Reading the interface of a minibinder for ElaA

The starting design is a helical minibinder of 73 residues that rests its first two helices against the target, the ElaA protein from Lactobacillaceae. All structures and binding outcomes here are computed, and none has been measured.

Target sequence: MWKIKKFEELTTDELFEILRLRVSIFVVEQERIYQEVDEVDKHAIHIFNWEDGRVIAYARVFKENDVAVFGRVGVKKSLRGNGLANELMEKIFDVLNSEFKNDKVKIIAQTEVQRFYEKWGFTVIGEPYIHEHTPHIDMQLVK

Starting design: MRRNLSPAERRRLFERYARQYREEVRRLRREYGPEAAERLARILFRRLMRFLRNYYGVPPGEFSFEEFLEVLQ

The predicted pose of the binder on its target:
């Protein structure tokens, strides 16, 4: 079941399961030793799929310097390849179109997933750089 | 993407990206000691070499971990 909530609307169980999934993907699976939980969470719209007491897909959307940004895009490893990432992207665009409709949209994407975002209408800006222990590239949504 | 880089261009790319890890590795050394920082640096090196291969076509094995540590100095 897809849920879209502000930080203050999250239950403690929802926040716990969101962070469990994020740490499992971005810190443990990706072997990235960094502070994954940051202050952005307090000002973000949280998009997540709640299934049987667990979060199985997640993203967050927020505004930074008058630009809409999303990140922490992840799907539980055992459930990848089943269309859930595409459903997540559709929910991200629903939020962008309803809550950020007049904003430019940018992301900081890991270079390994650049082509995925290109299929969703994003184009590269500039050159790659190291961000959160792995190469990233800035991308902008073309409307 | 560039596919036909000279050896000098590949070296400049290696050094450019390796330097970007410098401050983070120094911070981890201060917080967790030299042994943990070296284990992290090996992970970062492997990841950097994979990135340079996949994104820029740099041949595998062209740069060593020792060369990476030299850039981090």
């Amino acid at each position: 079941m897809w849920k879209i909530k502000k930080f203050e609307e999250l239950t403690t169980d929802e926040l716990f399961e969101i962070l469990r999934l994020r740490v499992s993907i971005f810190v443990v699976e990706q072997e990235r030793i960094y502070q994954e939980v940051d202050e952005v969470d307090k000002h973000a719209i949280h998009i997540f799929n709640w299934e049987d007491g667990r979060v199985i897909a997640y993203a967050r959307v927020f505004k930074e310097n008058d630009v809409a940004v999303f990140g922490r895009v992840g799907v539980k490893k055992s459930l990848r390849g089943n269309g859930l990432a595409n459903e997540l992207m559709e929910k991200i665009f629903d939020v962008l179109n309803s809550e950020f409709k007049n904003d430019k949209v940018k992301i900081i994407a890991q270079t390994e997933v650049q082509r995925f975002y290109e299929k969703w209408g994003f184009t590269v800006i500039g050159e790659p750089y190291i961000h959160e222990h792995t190469p990233h590239i800035d991308m902008q949504l073309v409307k | 993407m560039r596919r036909n880089l000279s050896p000098a261009e590949r070296r400049r790319l290696f050094e450019r990206y390796a330097r970007q890890y410098r401050e983070e590795v120094r911070r981890l050394r201060r917080e967790y000691g030299p042994e943990a920082a070296e284990r992290l640096a090996r992970i970062l090196f492997r990841r950097l070499m994979r990135f340079l291969r996949n994104y820029y076509g740099v041949p595998p094995g062209e740069f060593s971990f020792e060369e990476f540590l030299e850039v981090l100095q």

From the binder's first helix, Y17, Q20, Y21 and E24 follow the target's P128, I130 and H133, mixing side-chain packing with hydrogen bonds, mostly to the backbone. On the second helix, L40 lies against target I33 and L44 against H133, while R47 reaches the backbone of Q30, E31 and H133. Binder R46 and R50 form salt bridges with target E31 and E112, and F51 and Y55 cover the surface around target T111 and P128. Each variant is compared with the parent sequence, the best design up to that point.

1. Q: What do A8E, L44P and Y55R do together? A: The variant is predicted to bind worse. Position 8 stays clear of the target. Proline at 44 loses the contact with target H133 and may distort the helix. Arginine at 55 still meets target P128 but gives up T111 and the hydrogen bond to Q114. Either site could be responsible.

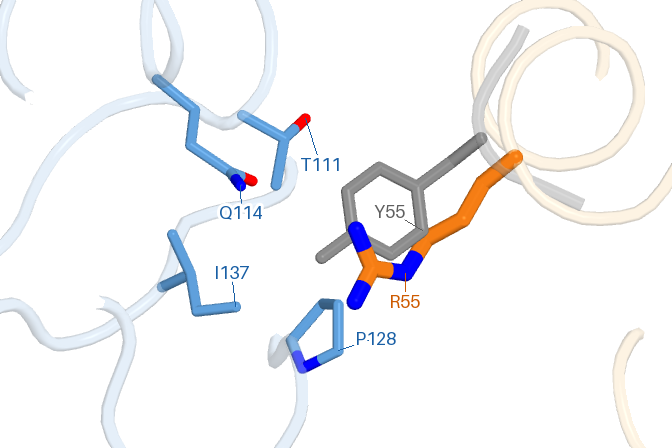
Y55R near target T111, Q114 and P128, with the old side chain gray, the new one orange and target residues blue. Dashes in these pictures mark polar contacts in a single prediction; the text counts only contacts that most of the models share.

2. Q: How does R47V fare alongside Y55F? A: Computed binding goes down. Valine cannot make the arginine's hydrogen bonds to the target backbone and touches only T134. Phenylalanine lacks the hydroxyl that bonded to target Q114, and both it and binder F51 lose T111. Lost polar contacts are a plausible cause.

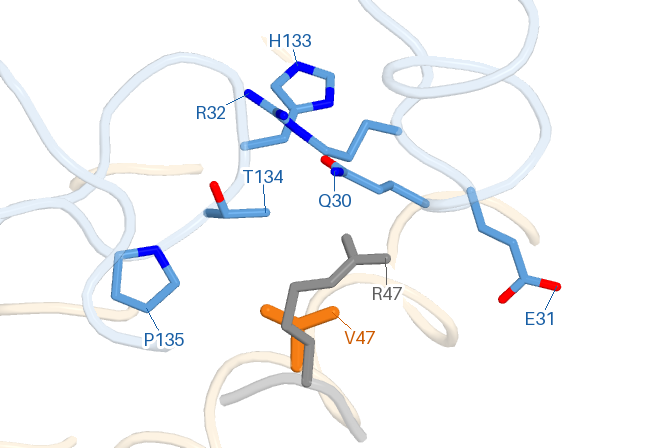
R47V with target Q30, E31, H133 and T134.

3. Q: What follows from L44Y with R47K? A: The modelled interface improves, and this becomes the parent sequence. Tyrosine keeps the leucine's contact with target H133 and adds a hydrogen bond to it. Lysine reaches less of the target than arginine, bonding to the Q30 backbone and lying along E31. The larger ring may outweigh that loss, but neither mutation is tested alone.

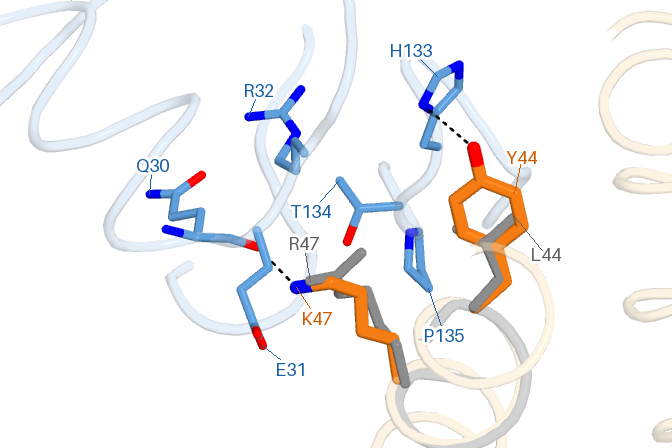
R47K and L44Y with target Q30, E31 and H133.

4. Q: What is the effect of E24D and K47L? A: The pair is predicted to be damaging. Aspartate keeps the charge but is a carbon shorter, and only grazes target H133, where glutamate formed a hydrogen bond. Leucine has no donor in its side chain for the target's Q30 backbone. Reach may matter at one site and polarity at the other.

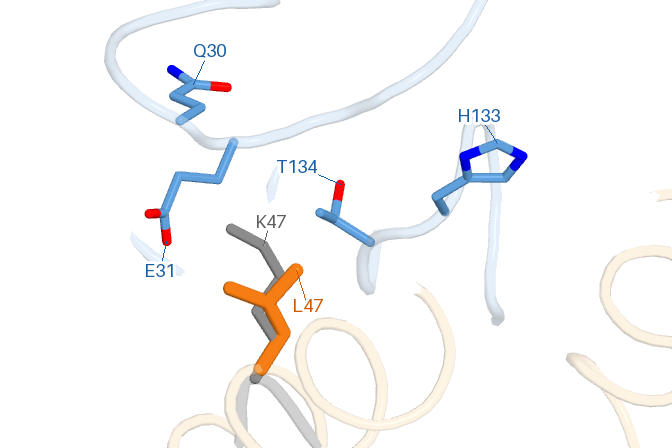
K47L with target Q30, E31, H133 and T134.

5. Q: Where do L28M, P34Y and K47R lead? A: The variant scores below the parent sequence. Methionine brushes target I33, position 34 stays off the interface, and arginine bonds to the backbone of both Q30 and E31 on the target. The contacts do not explain the decline, a reminder that an added hydrogen bond is no guarantee.

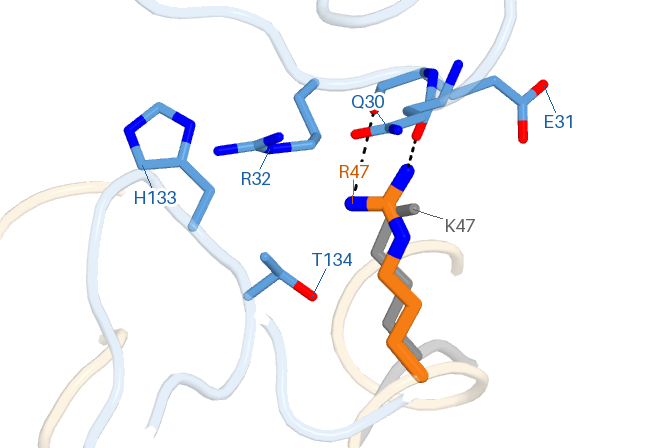
K47R with target Q30, E31 and R32.

6. Q: What happens with M1N and L40Q? A: The combination is predicted to be advantageous, and both mutations are carried forward. Position 1 has no lasting contact with the target. Glutamine at 40 lies against target I33 as leucine did, and its amide adds a hydrogen bond to the E31 backbone. That is the likelier source of the gain, although binder Y44 loses its hydrogen bond to target H133.

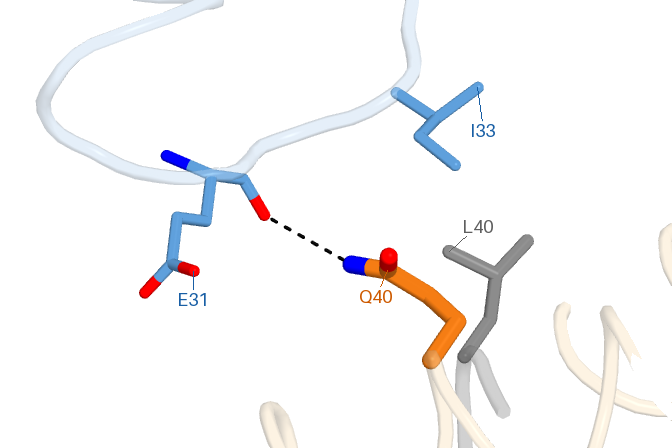
L40Q with target E31 and I33.

7. Q: How does the design respond to Q20L, Y21F and Y55T? A: Computed binding falls sharply, and the binder can no longer be placed reliably. The mutations remove the groups that bonded to the target's I130 and H133 backbone, along with the ring that covered T111 and P128. Weakening both helices at once may be too much.

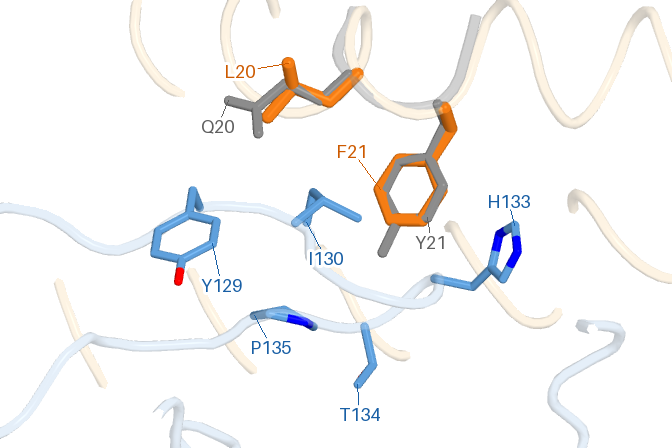
Y21F and Q20L with target I130, H133 and P135.

8. Q: What about L28M and K47R, now with Q40 in place? A: The modelled interface deteriorates. Methionine skims target I33 just as leucine does, and arginine makes the same bond as lysine to the Q30 backbone. The contacts offer no explanation, but the result echoes variant 5, this time without P34Y.

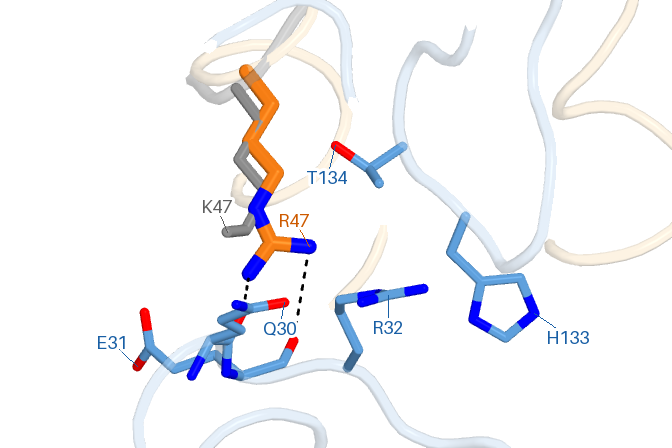
K47R with target Q30, E31 and H133.

9. Q: What comes of I43K with F51Q? A: The variant is predicted to bind far worse, with no dependable docked position. In the parent sequence, I43 rests against target E31 and F51 against T111, P128 and P135. Proline rings make good partners for aromatic side chains, so a flexible amide is probably a poor substitute, though the lysine may contribute too.

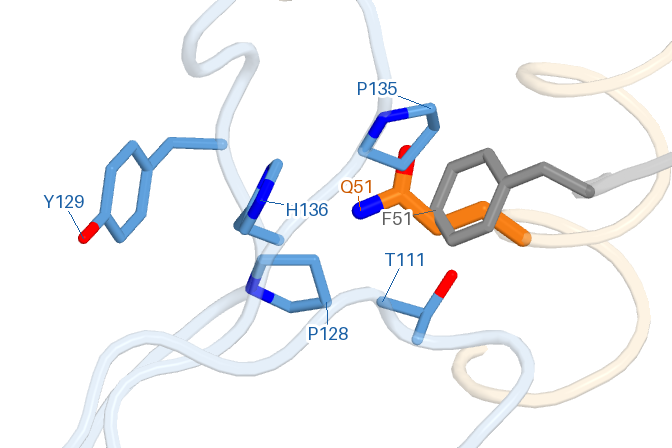
F51Q with target T111, P128 and P135.

10. Q: How do F51P and Y55L compare with the parent sequence? A: They score far below it, and the binder's placement becomes uncertain. Both aromatic rings over target T111 and P128 are gone, as is the hydroxyl for Q114. Proline also lacks the backbone NH that a helix uses, so the helix itself may suffer.

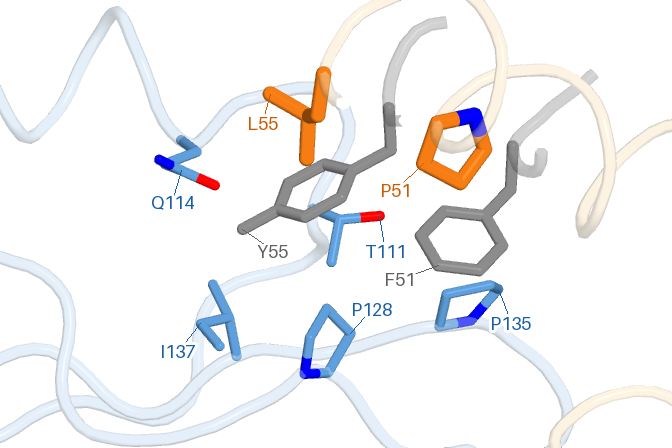
Y55L and F51P with target T111, Q114, P128 and P135.

11. Q: What do Y21E, R27A and Q40M bring? A: They are predicted to be very damaging. Glutamate still meets target I130 and bonds to H133, but no longer stacks against it. Alanine loses a faint contact with target I33, and methionine keeps I33 without the E31 backbone bond. Binder Y44 and K47 gain hydrogen bonds, which apparently do not compensate.

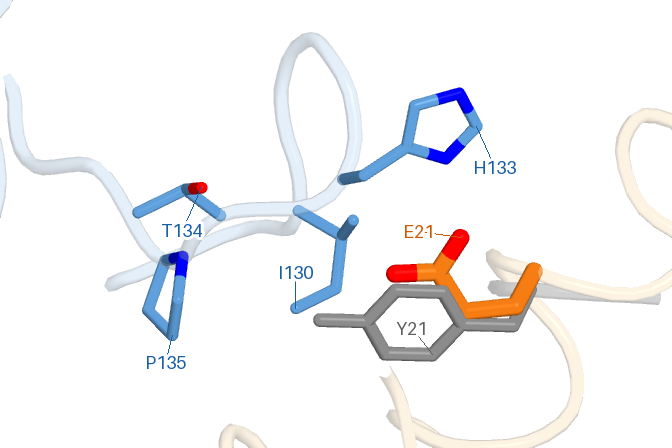
Y21E with target I130 and H133.

12. Q: What changes with Q20I and E24H? A: Computed binding drops. Isoleucine stays against target I130 but cannot bond to its backbone, while histidine touches both I33 and H133. Farther away, binder Y55 loses target T111 and Q114, suggesting a shift in how the binder sits.

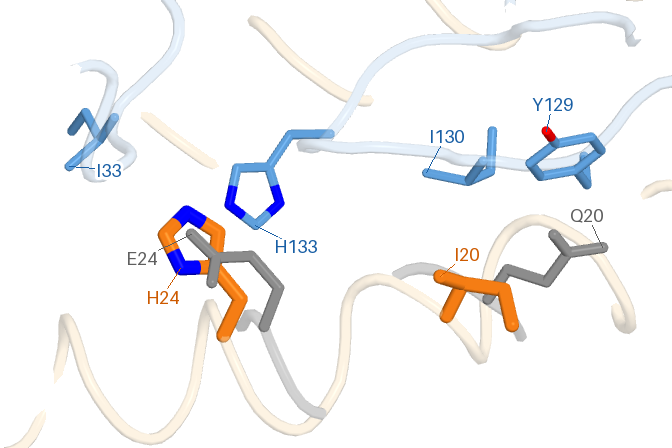
E24H and Q20I with target I33, I130 and H133.

13. Q: How does the combination of E24I, Q40E and Y55N perform? A: The modelled interface deteriorates greatly. Isoleucine preserves the contact with target H133. Glutamate at 40 remains on I33 but cannot donate a hydrogen bond to the E31 backbone, and brings negative charge near that acidic target residue. Asparagine at 55 loses hold of the target altogether. These last two mutations are the likelier causes.

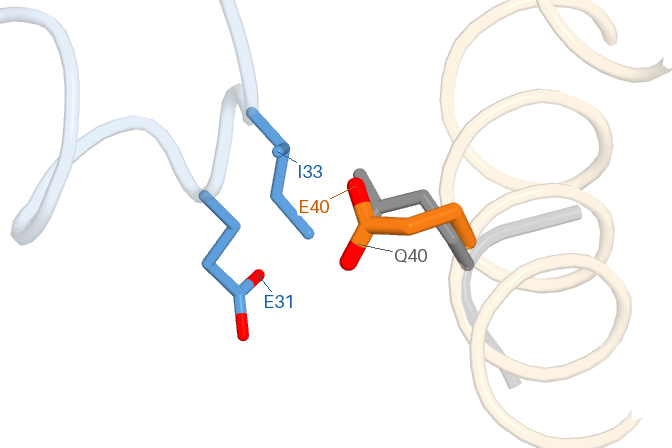
Q40E with target E31 and I33.

14. Q: What results from Y21I with K47L? A: Predicted binding is much worse. Isoleucine keeps target I130 but loses H133, and leucine again forfeits the Q30 backbone bond. Binder Y55 also lets go of target Q114. Binder Y44 regains its hydrogen bond to H133, as it does in variants 11 and 13, so that bond seems a poor guide to the outcome.

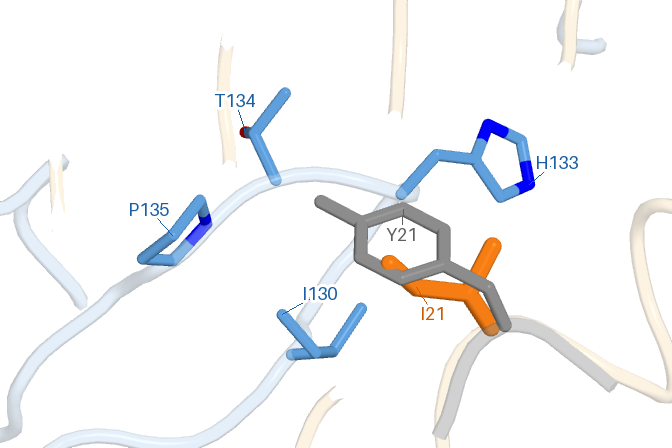
Y21I with target I130, H133 and T134.

15. Q: How do Y44H and K47Q turn out? A: This variant scores below the parent sequence. Histidine still lies against target H133 and glutamine still bonds to the Q30 backbone, but binder Y21 loses its bond to the H133 backbone. The smaller ring or the missing positive charge near target E31 may matter, though the contacts say little.

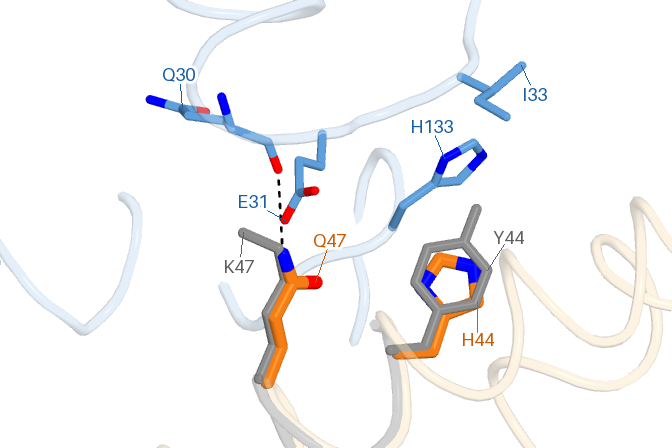
K47Q and Y44H with target Q30, E31 and H133.

16. Q: What is the outcome of Q40E, I43A and F51Y? A: Computed binding goes down steeply, and no trustworthy arrangement of the complex emerges. Beside target E31, the variant replaces a hydrogen-bond donor with an acid and trims a hydrophobic side chain. It also adds a hydroxyl to the ring facing target P128 and P135. With so much changed, F51Y cannot be judged separately.

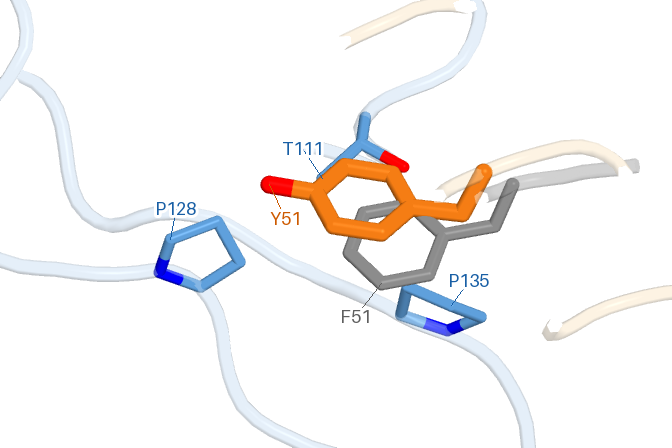
F51Y with target T111, P128 and P135.

17. Q: What do Q20V, E24T and R27V do to the first helix's contacts? A: The variant is predicted to bind worse. Valine at 20 touches target I130 without the backbone bond, threonine keeps H133, and position 27 slips away from I33. As in variant 12, binder Y55 loses target T111 and Q114. The new side chains all branch close to the backbone, which helices tend to disfavor.

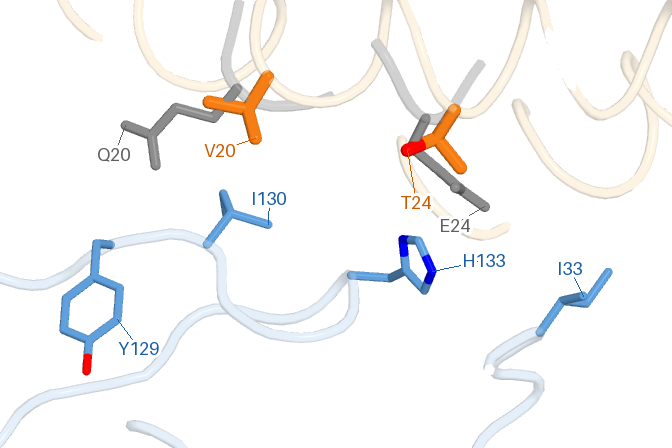
Q20V and E24T with target I33, I130 and H133.

18. Q: What happens with Y21L, P34Y and E70R? A: Computed binding goes up, and all three enter the parent sequence. Leucine gives up the tyrosine's backbone hydrogen bond but fits against both I130 and H133 of the target, which neither glutamate nor isoleucine managed. Binder Y44 gains a bond to the target's I33 backbone. Positions 34 and 70 lie off the interface but could act through the fold, so the credit cannot be assigned to one mutation.

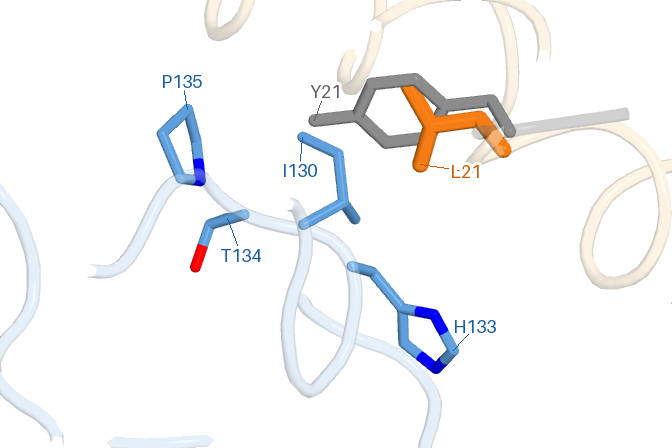
Y21L with target I130, H133 and P135.

19. Q: What is the effect of L28M with I43L? A: The pair is predicted to be strongly damaging. Methionine loses the contact that L28 now makes with target I33, and leucine at 43 only brushes E31. Binder Q40 and Y44 lose their bonds to the target's E31 and I33 backbone. Even conservative mutations seem able to unseat this region.

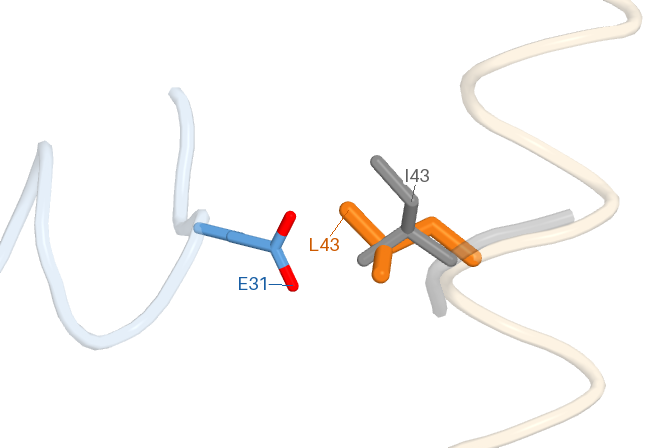
I43L with target E31.

The best design overall is variant 18, which carries M1N, Y21L, P34Y, L40Q, L44Y, R47K and E70R. It is predicted to bind far better than the starting design, and its interface is modelled with confidence.

Final design: NRRNLSPAERRRLFERYARQLREEVRRLRREYGYEAAERQARIYFRKLMRFLRNYYGVPPGEFSFEEFLRVLQ

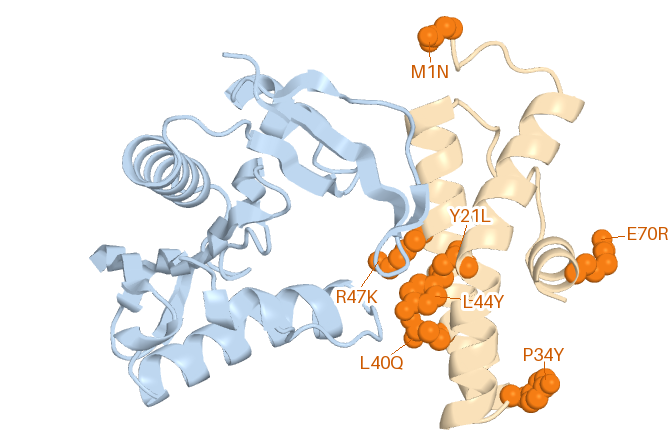
The final complex, with the target pale blue, the binder pale orange and side chains that differ from the start as orange spheres.

The predictions favor a binder that combines close packing with hydrogen bonds to the target's exposed backbone, although the mutations always come in groups and each preference is an inference. Along target P128 to H133, they favor Y17 and Q20 as backbone partners, a hydrophobic residue at 21 that reaches both I130 and H133, and E24 against H133. Around target Q30 to I33, they favor L28 and I43 for packing, with Q40, Y44 and K47 for backbone hydrogen bonds. Aromatic F51 and Y55 cover target P128. Salt bridges from binder R16 and R50 to target E127 and E112 complete the modelled interface, though these positions, like Y17, are never varied.

The predictions weigh against proline at 44 or 51, loss of the rings at 51 and 55, an acid at 40, and purely hydrocarbon side chains at 20 or 47. Similar-looking replacements also call for caution, since every variant containing L28M, I43L or K47R scores below its parent sequence.